The target is a STAS/SEC14 domain-containing protein from Celeribacter baekdonensis, and the binder is a 92-residue minibinder.

Target sequence: MIRIDTLNDTALAVTLEGNITSDDIKVVETALEPMLQRPAPYGLMVDLTGFSDFTAGALFEDFRYEMSLIRRWNEFHHMSIVTDRNWVGTWVGMIQPLFPKIEIKLFGPDQRAEARAFAASVTSAPVT
Starting binder sequence: GKKISKEKLEKIIYIIKDKGNEFLKKVRKDLKGGSDPEVEAALSDFAATQKELVERLKNNPTEETAEEVIEKFLEAAFLLGRLVLRFQAKNQ

Co-folded model of the target and the binder:
Amino acid sequence: MIRIDTLNDTALAVTLEGNITSDDIKVVETALEPMLQRPAPYGLMVDLTGFSDFTAGALFEDFRYEMSLIRRWNEFHHMSIVTDRNWVGTWVGMIQPLFPKIEIKLFGPDQRAEARAFAASVTSAPVT
Amino acid sequence: GKKISKEKLEKIIYIIKDKGNEFLKKVRKDLKGGSDPEVEAALSDFAATQKELVERLKNNPTEETAEEVIEKFLEAAFLLGRLVLRFQAKNQ
């Protein structure tokens, strides 16, 4: 199951729960479409704390579509990842140099407010 | 297609080979004594993918090939990473 929260015009929060199906991937695709019609850059929060696995359909048949979005990943300048698992940091450290325009930050499950704020801050820095 | 710079070529190869090997080493260490056939197949597949992607990019160092190689590497890394997550959950 995937839950979507719109943070602002250029930022979304995506929460993954349990096993993720091809239909769940379509929920993300549909939610992203209006945002991607706006000028870059964008922000994204991905919450992995409840994530278990992907179904075979979600991994192999829909992955090519998700790879078309990967060419646009450099348009996502702020990415926050909510997780309690250390291997995610290892994975992020490996792939981060491939995407120098993307600032990726890891947050614990008790830091969701900070994770949302980081993703949402891609287009604005309030000045007082 | 447009050829990538030597610097970009070397950077992508470094990530796939060296960072990929560090990731493999950590997965093997974290799964400790793993004789699970699914894990061993995934480790073998990741290593084979690293080798093939490096050769593919060296043989045709274009922007299009670099994008394809990066996509395939991310897929391979993700598939392996999800097994780590599954095994760590079962060991808790």

Every structure and every binding outcome described here is computed, not measured.

The walk begins with the starting design as the reference and the paired mutation Lys19→Ile/Leu79→Phe. Lys19, on the binder's first helix, packs against the target's Met94; Leu79, on the third helix, makes only slight contact with the target's Leu59. Toward the target, the double variant is predicted to be a much weaker binder than the reference. Neither new side chain can be placed reliably, so the contacts do not explain the loss, and the two changes cannot be separated. The starting design stays the reference.

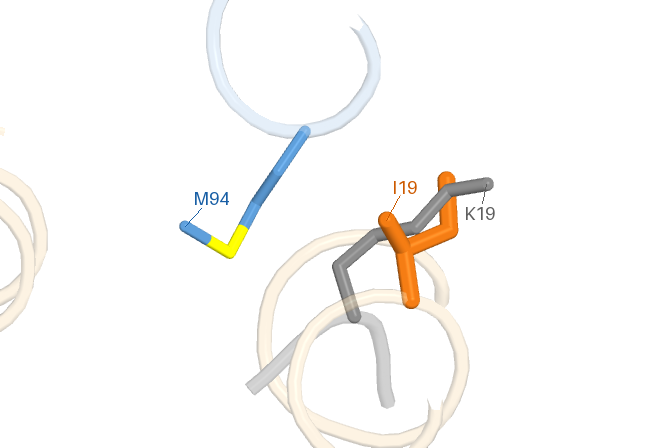
Lys19→Ile, with the old side chain in gray, the new one in orange and the target's Met94 in blue. Each close-up shows one of several predicted models, with close polar atoms joined by dashes; the description keeps to bonds found in a majority of the models.

The next step pairs Glu71→Met with Leu79→Tyr, both on the third helix. Glu71 packs on the target's Ile70 and forms a salt bridge with its Arg71. Together the mutations are expected to leave affinity about where it was. Met71 touches the target's Met67 and Ile70, and Tyr79 packs on Leu59; the binder's Phe78 also gains Trp87 and Trp91. Perhaps the lost charge pair offsets the added nonpolar contact. The reference is unchanged.

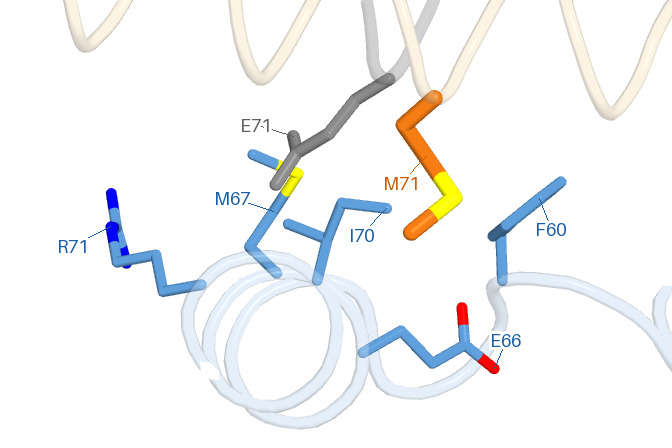
Glu71→Met beside the target's Phe60, Glu66, Met67, Ile70 and Arg71.

Glu67→Asp/Glu71→Ile works on the same stretch of helix. In the reference, Glu67 and Glu71 both form salt bridges with the target's Arg71. The pair appears, by prediction, highly beneficial to binding. Asp67 keeps its salt bridge and adds contact with Ile70, while Ile71 packs on the target's Phe63, Glu66, Met67 and Ile70. A nonpolar side chain probably suits this mostly nonpolar patch, though the credit belongs to the pair. Both mutations are carried into the new reference.

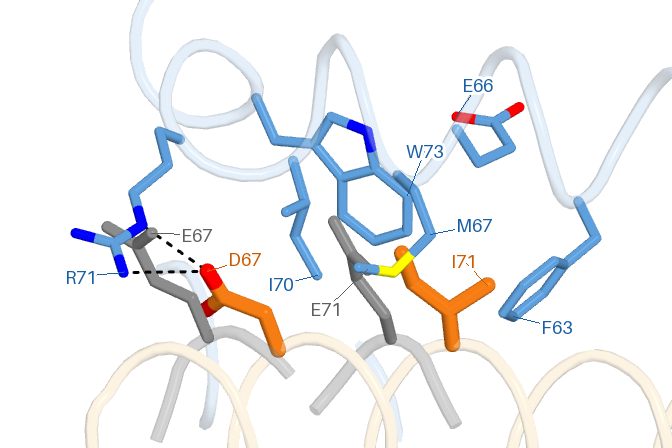
Glu67→Asp and Glu71→Ile near the target's Phe63, Glu66, Met67, Ile70, Arg71 and Trp73.

Leu74→Phe comes next. Leu74, on the third helix, packs on the target's Ile95, and its backbone hydrogen-bonds to Trp91. With the reference as the point of comparison, the predicted outcome is a loss. Phe74 keeps both interactions and adds the target's Trp73, Leu98 and Phe99, while the binder's Ile15 lets go of Pro97. The contact list, longer overall, does not explain the result. The reference stands.

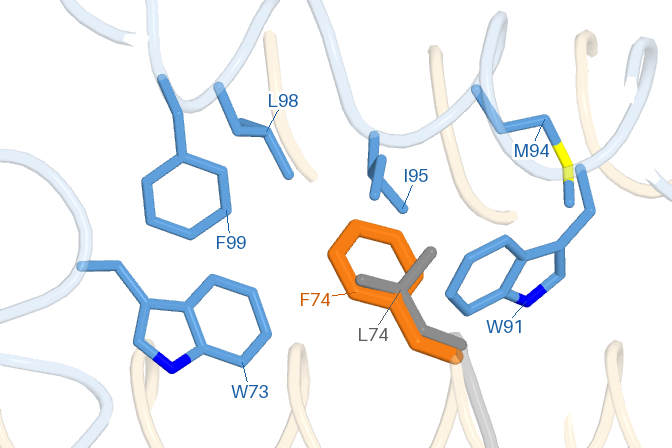
Leu74→Phe among the target's Trp73, Trp91, Met94, Ile95, Leu98 and Phe99.

Lys11→Phe moves to the first helix, where Lys11 packs on the target's Pro97 and hydrogen-bonds to its backbone. The variant is predicted to be neither a stronger nor a weaker binder. Phe11 packs on Pro97 and Leu98 but has no polar group to keep the hydrogen bond, so one kind of contact probably pays for the other. The reference keeps Lys11.

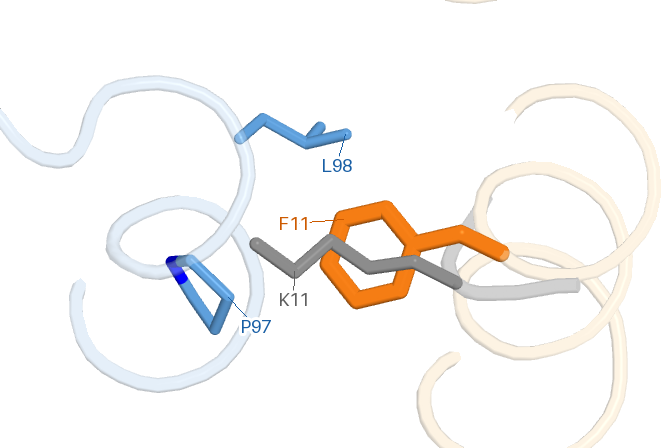
Lys11→Phe at the target's Pro97 and Leu98.

In the Ile71→Trp/Arg82→Asn step, Ile71 starts with its four target contacts, and Arg82, further along the third helix, packs on Asp53 and forms a salt bridge with it. The pair is expected to leave affinity roughly intact. Trp71 keeps all four neighbors, adding Trp73 and a hydrogen bond to Glu66. Asn82 hydrogen-bonds to Asp53 and the backbone of Ser52, and packs on Phe51 and Trp87. Elsewhere, the binder's Asp67 loses its salt bridge with Arg71, which may help cancel these additions. Neither mutation is kept.

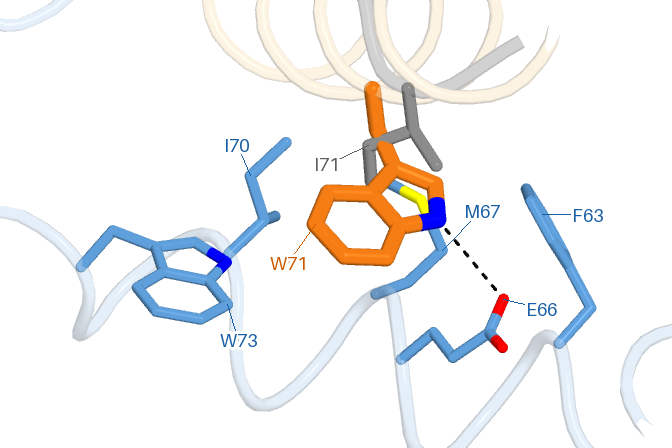
Ile71→Trp facing the target's Phe63, Glu66, Met67, Ile70 and Trp73.

Ile71→Phe/Phe78→Tyr follows. Phe78, on the third helix, packs on the target's Leu48, Phe51, Phe54, Trp87 and Trp91. The pair appears, in the model, strongly detrimental to binding. Phe71 drops Ile70, and Tyr78 keeps only Phe54 of its old neighbors while picking up Leu59 and Phe63. Losing both tryptophans at position 78 is a plausible contributor, but two mutations changed together. The reference is unchanged.

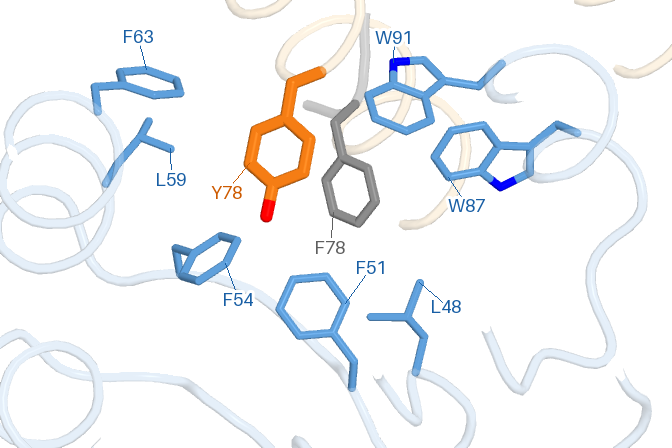
Phe78→Tyr with the target's Leu48, Phe51, Phe54, Leu59, Phe63, Trp87 and Trp91.

Ile71→Phe is now made alone, against the same four contacts of Ile71. The predicted outcome is again a loss, though a smaller one than for the previous pair. Phe71 holds Met67 and Ile70 but gives up Phe63 and Glu66, and the binder's Asp67 loses Ile70. The thinner contact fits the weaker prediction. It also suggests that Tyr78 added to the damage in the pair. Ile71 stays in the reference.

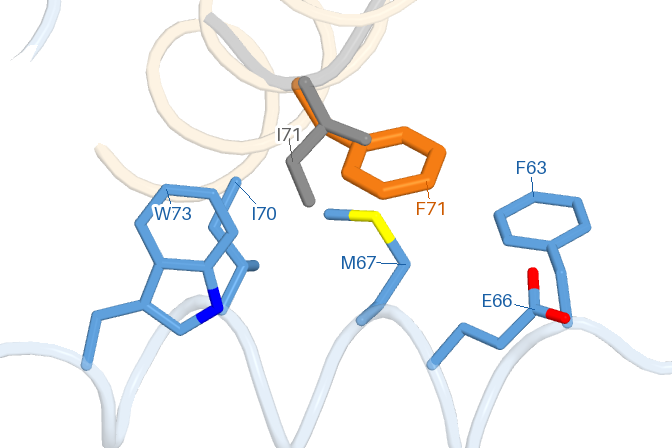
Ile71→Phe alone, with the target's Phe63, Glu66, Met67, Ile70 and Trp73.

Lys72→Ile/Ala77→Ser pairs two more third-helix positions. Lys72 packs on the target's Phe63; Ala77 makes slight contact with Trp91 and Met94. The double variant is predicted to be the stronger binder. Ile72 has no steady contact with the target, whereas Ser77 gains a hydrogen bond to Trp91. That small polar group may be what helps, but the pair is not separated. Both mutations join the reference.

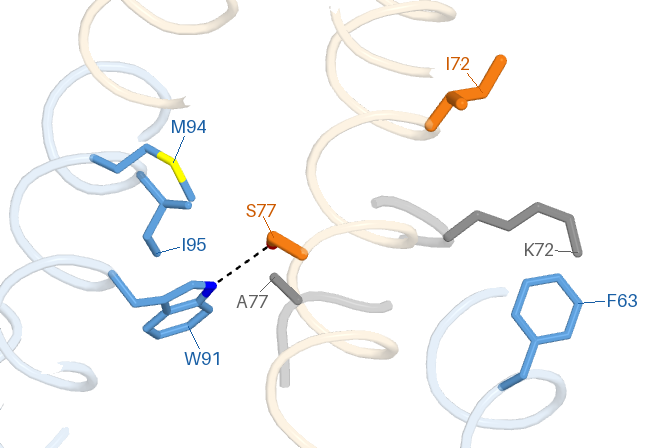
Lys72→Ile and Ala77→Ser, with the target's Phe63, Trp91, Met94 and Ile95.

Asp30→Glu/Phe78→Asn spans two helices. Asp30, on the first, packs on the target's Trp87 and hydrogen-bonds to its backbone; Phe78 now packs on Glu66, Trp73 and Trp91. The pair is expected to leave affinity much as it was. Glu30, one carbon longer, also reaches Asn86, while Asn78 trades its packing for a hydrogen bond to Glu66. The gain at one site may offset the loss at the other. The reference is unchanged.

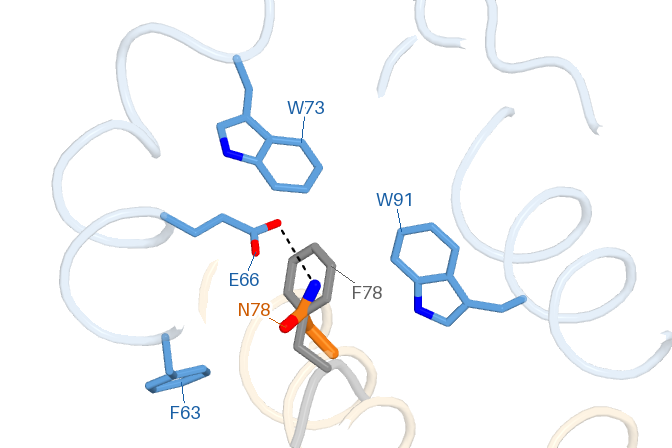
Phe78→Asn near the target's Phe63, Glu66, Trp73 and Trp91.

Phe78→Lys/Gly81→Tyr returns to Phe78 and adds Gly81, which makes only slight contact with the target's Trp87. The pair appears detrimental to predicted binding. Lys78 forms salt bridges with Asp62 and Glu66 and still packs on Trp91, and Tyr81 packs on Phe51 and Trp87. These contacts look favorable, so they do not account for the loss. Neither mutation is carried forward.

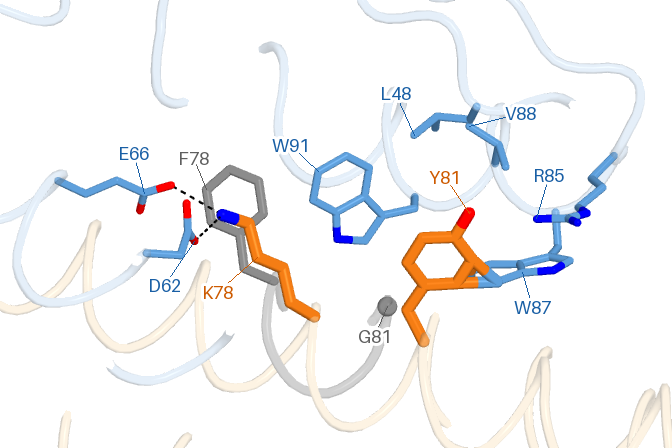
Phe78→Lys and Gly81→Tyr, with the target's Leu48, Asp62, Glu66, Arg85, Trp87, Val88 and Trp91.

Arg86→Ile is a single mutation late in the third helix. Arg86 packs on the target's Phe51 and Asp53, forms a salt bridge with Asp53 and hydrogen-bonds to the backbone of Phe54. Measured against the reference, the predicted outcome is a wash. Ile86 touches only Asp53, so the arginine's polar contacts probably add little net affinity here. The reference keeps Arg86.

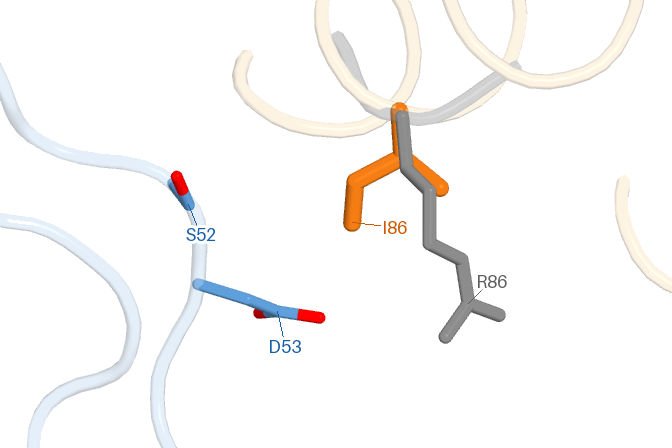
Arg86→Ile by the target's Ser52 and Asp53, with the old binder laid onto the new pose.

Arg82→Lys keeps the charge and changes the shape. Arg82 now packs on the target's Phe54 and Leu59 and forms salt bridges with Asp62 and Glu66. The lysine variant is predicted to be the stronger binder. Lys82 retains Phe54 and both salt bridges but loses Leu59. A positive charge plausibly suits the two acids; why lysine should beat arginine, the contacts do not show. Lys82 enters the reference.

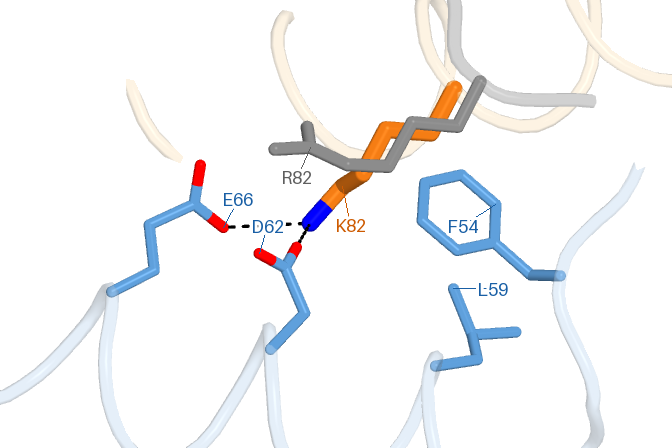
Arg82→Lys with the target's Phe54, Leu59, Asp62 and Glu66.

Ala89→Arg lies near the end of the third helix, where Ala89 packs on the target's Phe51 and Ser52. The mutation is expected to leave affinity about the same. Arg89 keeps both contacts and adds a hydrogen bond to the backbone of Phe51; the cost of holding a long, flexible side chain in place may cancel that gain. Ala89 remains.

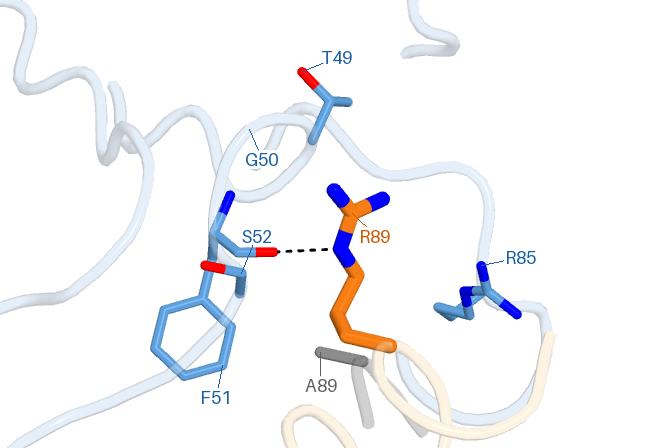
Ala89→Arg around the target's Thr49, Gly50, Phe51, Ser52 and Arg85.

Val27→Ile/Leu74→Val swaps nonpolar side chains for others. Val27, on the first helix, packs on the target's Trp87; Leu74 packs on Ile70, Trp73, Ile95 and Phe99. The pair appears inconsequential for predicted binding. Ile27 still packs on Trp87, and the smaller Val74 keeps only Trp73 and Phe99. Staying nonpolar probably limits the cost. The reference is unchanged.

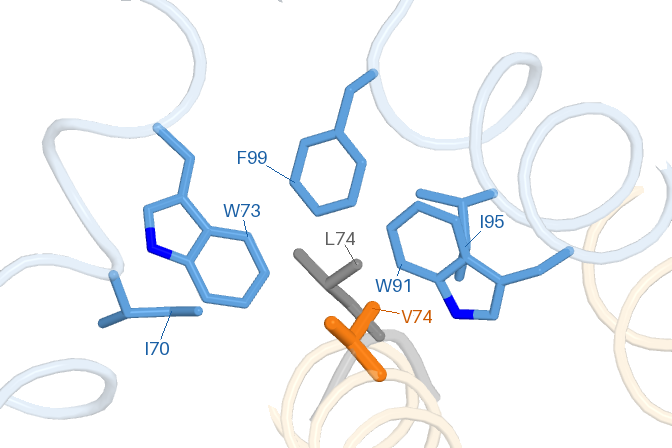
Leu74→Val with the target's Ile70, Trp73, Trp91, Ile95 and Phe99.

Gln88→Gly strips a side chain from the third helix. Gln88 packs on the target's Arg85 and hydrogen-bonds to Trp87. The predicted outcome is a large loss. Gly88 has no steady target contact, and on the first helix Val27 loses Trp87 while Asp30 loses its hydrogen bond to that residue's backbone. Glycine has no side chain to replace the glutamine's interactions, which likely matters. Gln88 stays.

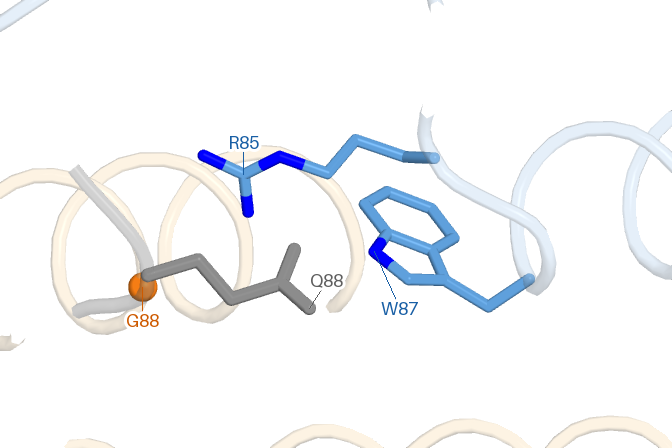
Gln88→Gly at the target's Arg85 and Trp87.

Arg86→Met/Gln88→Glu revisits two positions. Arg86 packs on Phe51 and Asp53, with a salt bridge to Asp53; Gln88 has the contacts just described. The pair is predicted to bind neither more strongly nor more weakly. Met86 packs on Phe51, Asp53, Phe54 and Leu59, while Glu88 keeps the hydrogen bond to Trp87 and adds a salt bridge with Arg85. Contacts lost by the binder's Asp30, Ala89 and Lys90 may offset this. The reference is unchanged.

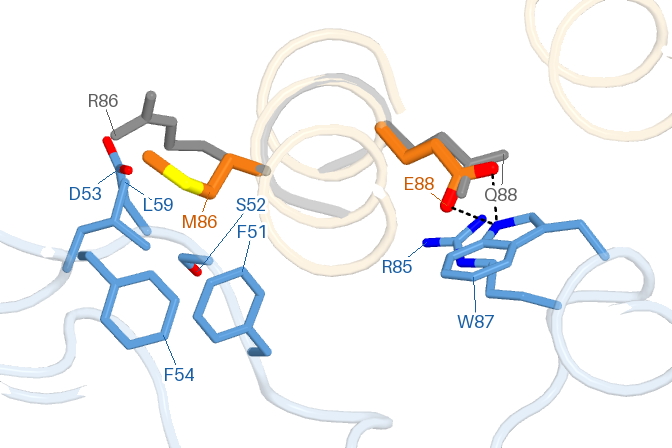
Arg86→Met and Gln88→Glu, with the target's Phe51, Ser52, Asp53, Phe54, Leu59, Arg85 and Trp87.

Lys26→Gln/Phe78→Leu/Arg86→Met combines three mutations. Lys26, on the first helix, packs on the target's Asn86, Trp87 and Thr90; Phe78 packs on Glu66, Trp73 and Trp91; Arg86 has the same contacts as before. Together they are expected to raise affinity. Gln26 keeps all three neighbors, Leu78 loses only Trp73, and Met86 packs on Phe51, Phe54 and Leu59. Nonpolar Met86 probably suits that last trio, but no variant isolates any of the three. All are carried forward.

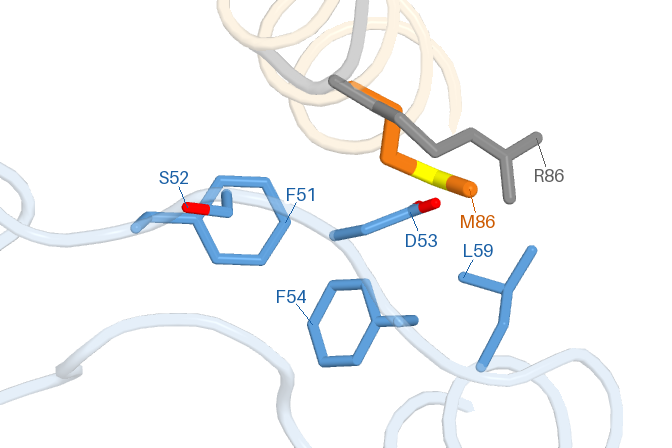
Arg86→Met against the target's Phe51, Ser52, Asp53, Phe54 and Leu59.

This last reference is the overall best, predicted to bind far better than the starting design. It carries Gln26, Asp67, Ile71, Ile72, Ser77, Leu78, Lys82 and Met86.

Final binder sequence: GKKISKEKLEKIIYIIKDKGNEFLKQVRKDLKGGSDPEVEAALSDFAATQKELVERLKNNPTEETADEVIIIFLEASLLLGKLVLMFQAKNQ

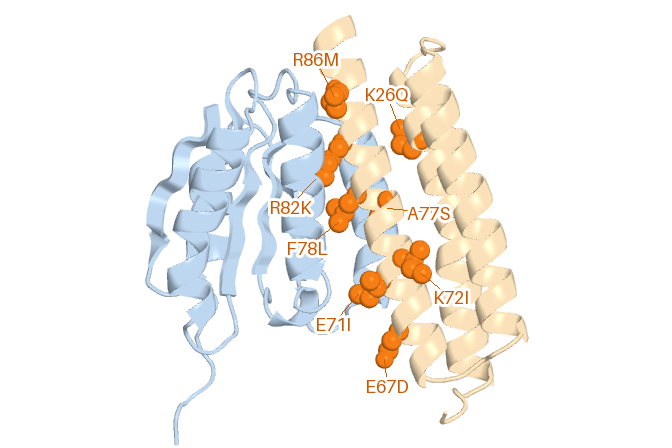
The whole final complex, target in pale blue and binder in pale orange, with side chains that differ from the start as orange spheres.

What this target wants, as far as the predictions go, is a largely nonpolar face on the binder's first and third helices, with a few well-placed polar groups. On the first helix, Ile15, Phe23 and Val27 pack on the target's nonpolar surface, and Asp30 hydrogen-bonds to the backbone of Trp87. On the third, position 71 favors isoleucine; phenylalanine alone is predicted to weaken binding there. Position 74 favors leucine, with valine tolerated in a pair and phenylalanine disfavored. At 78, leucine belongs to the best design, while tyrosine and lysine appear only in losing pairs. Position 82 favors lysine, facing Asp62 and Glu66. Position 86 tolerates arginine, isoleucine or methionine. Position 88 needs a side chain that can hydrogen-bond to Trp87: glutamine serves, glutamate is tolerated in a pair, and glycine is the clearest change to avoid. Ser77 probably helps through Trp91, though it was never tested alone. Extra contacts by themselves are a poor guide, since several variants gained them without any predicted benefit.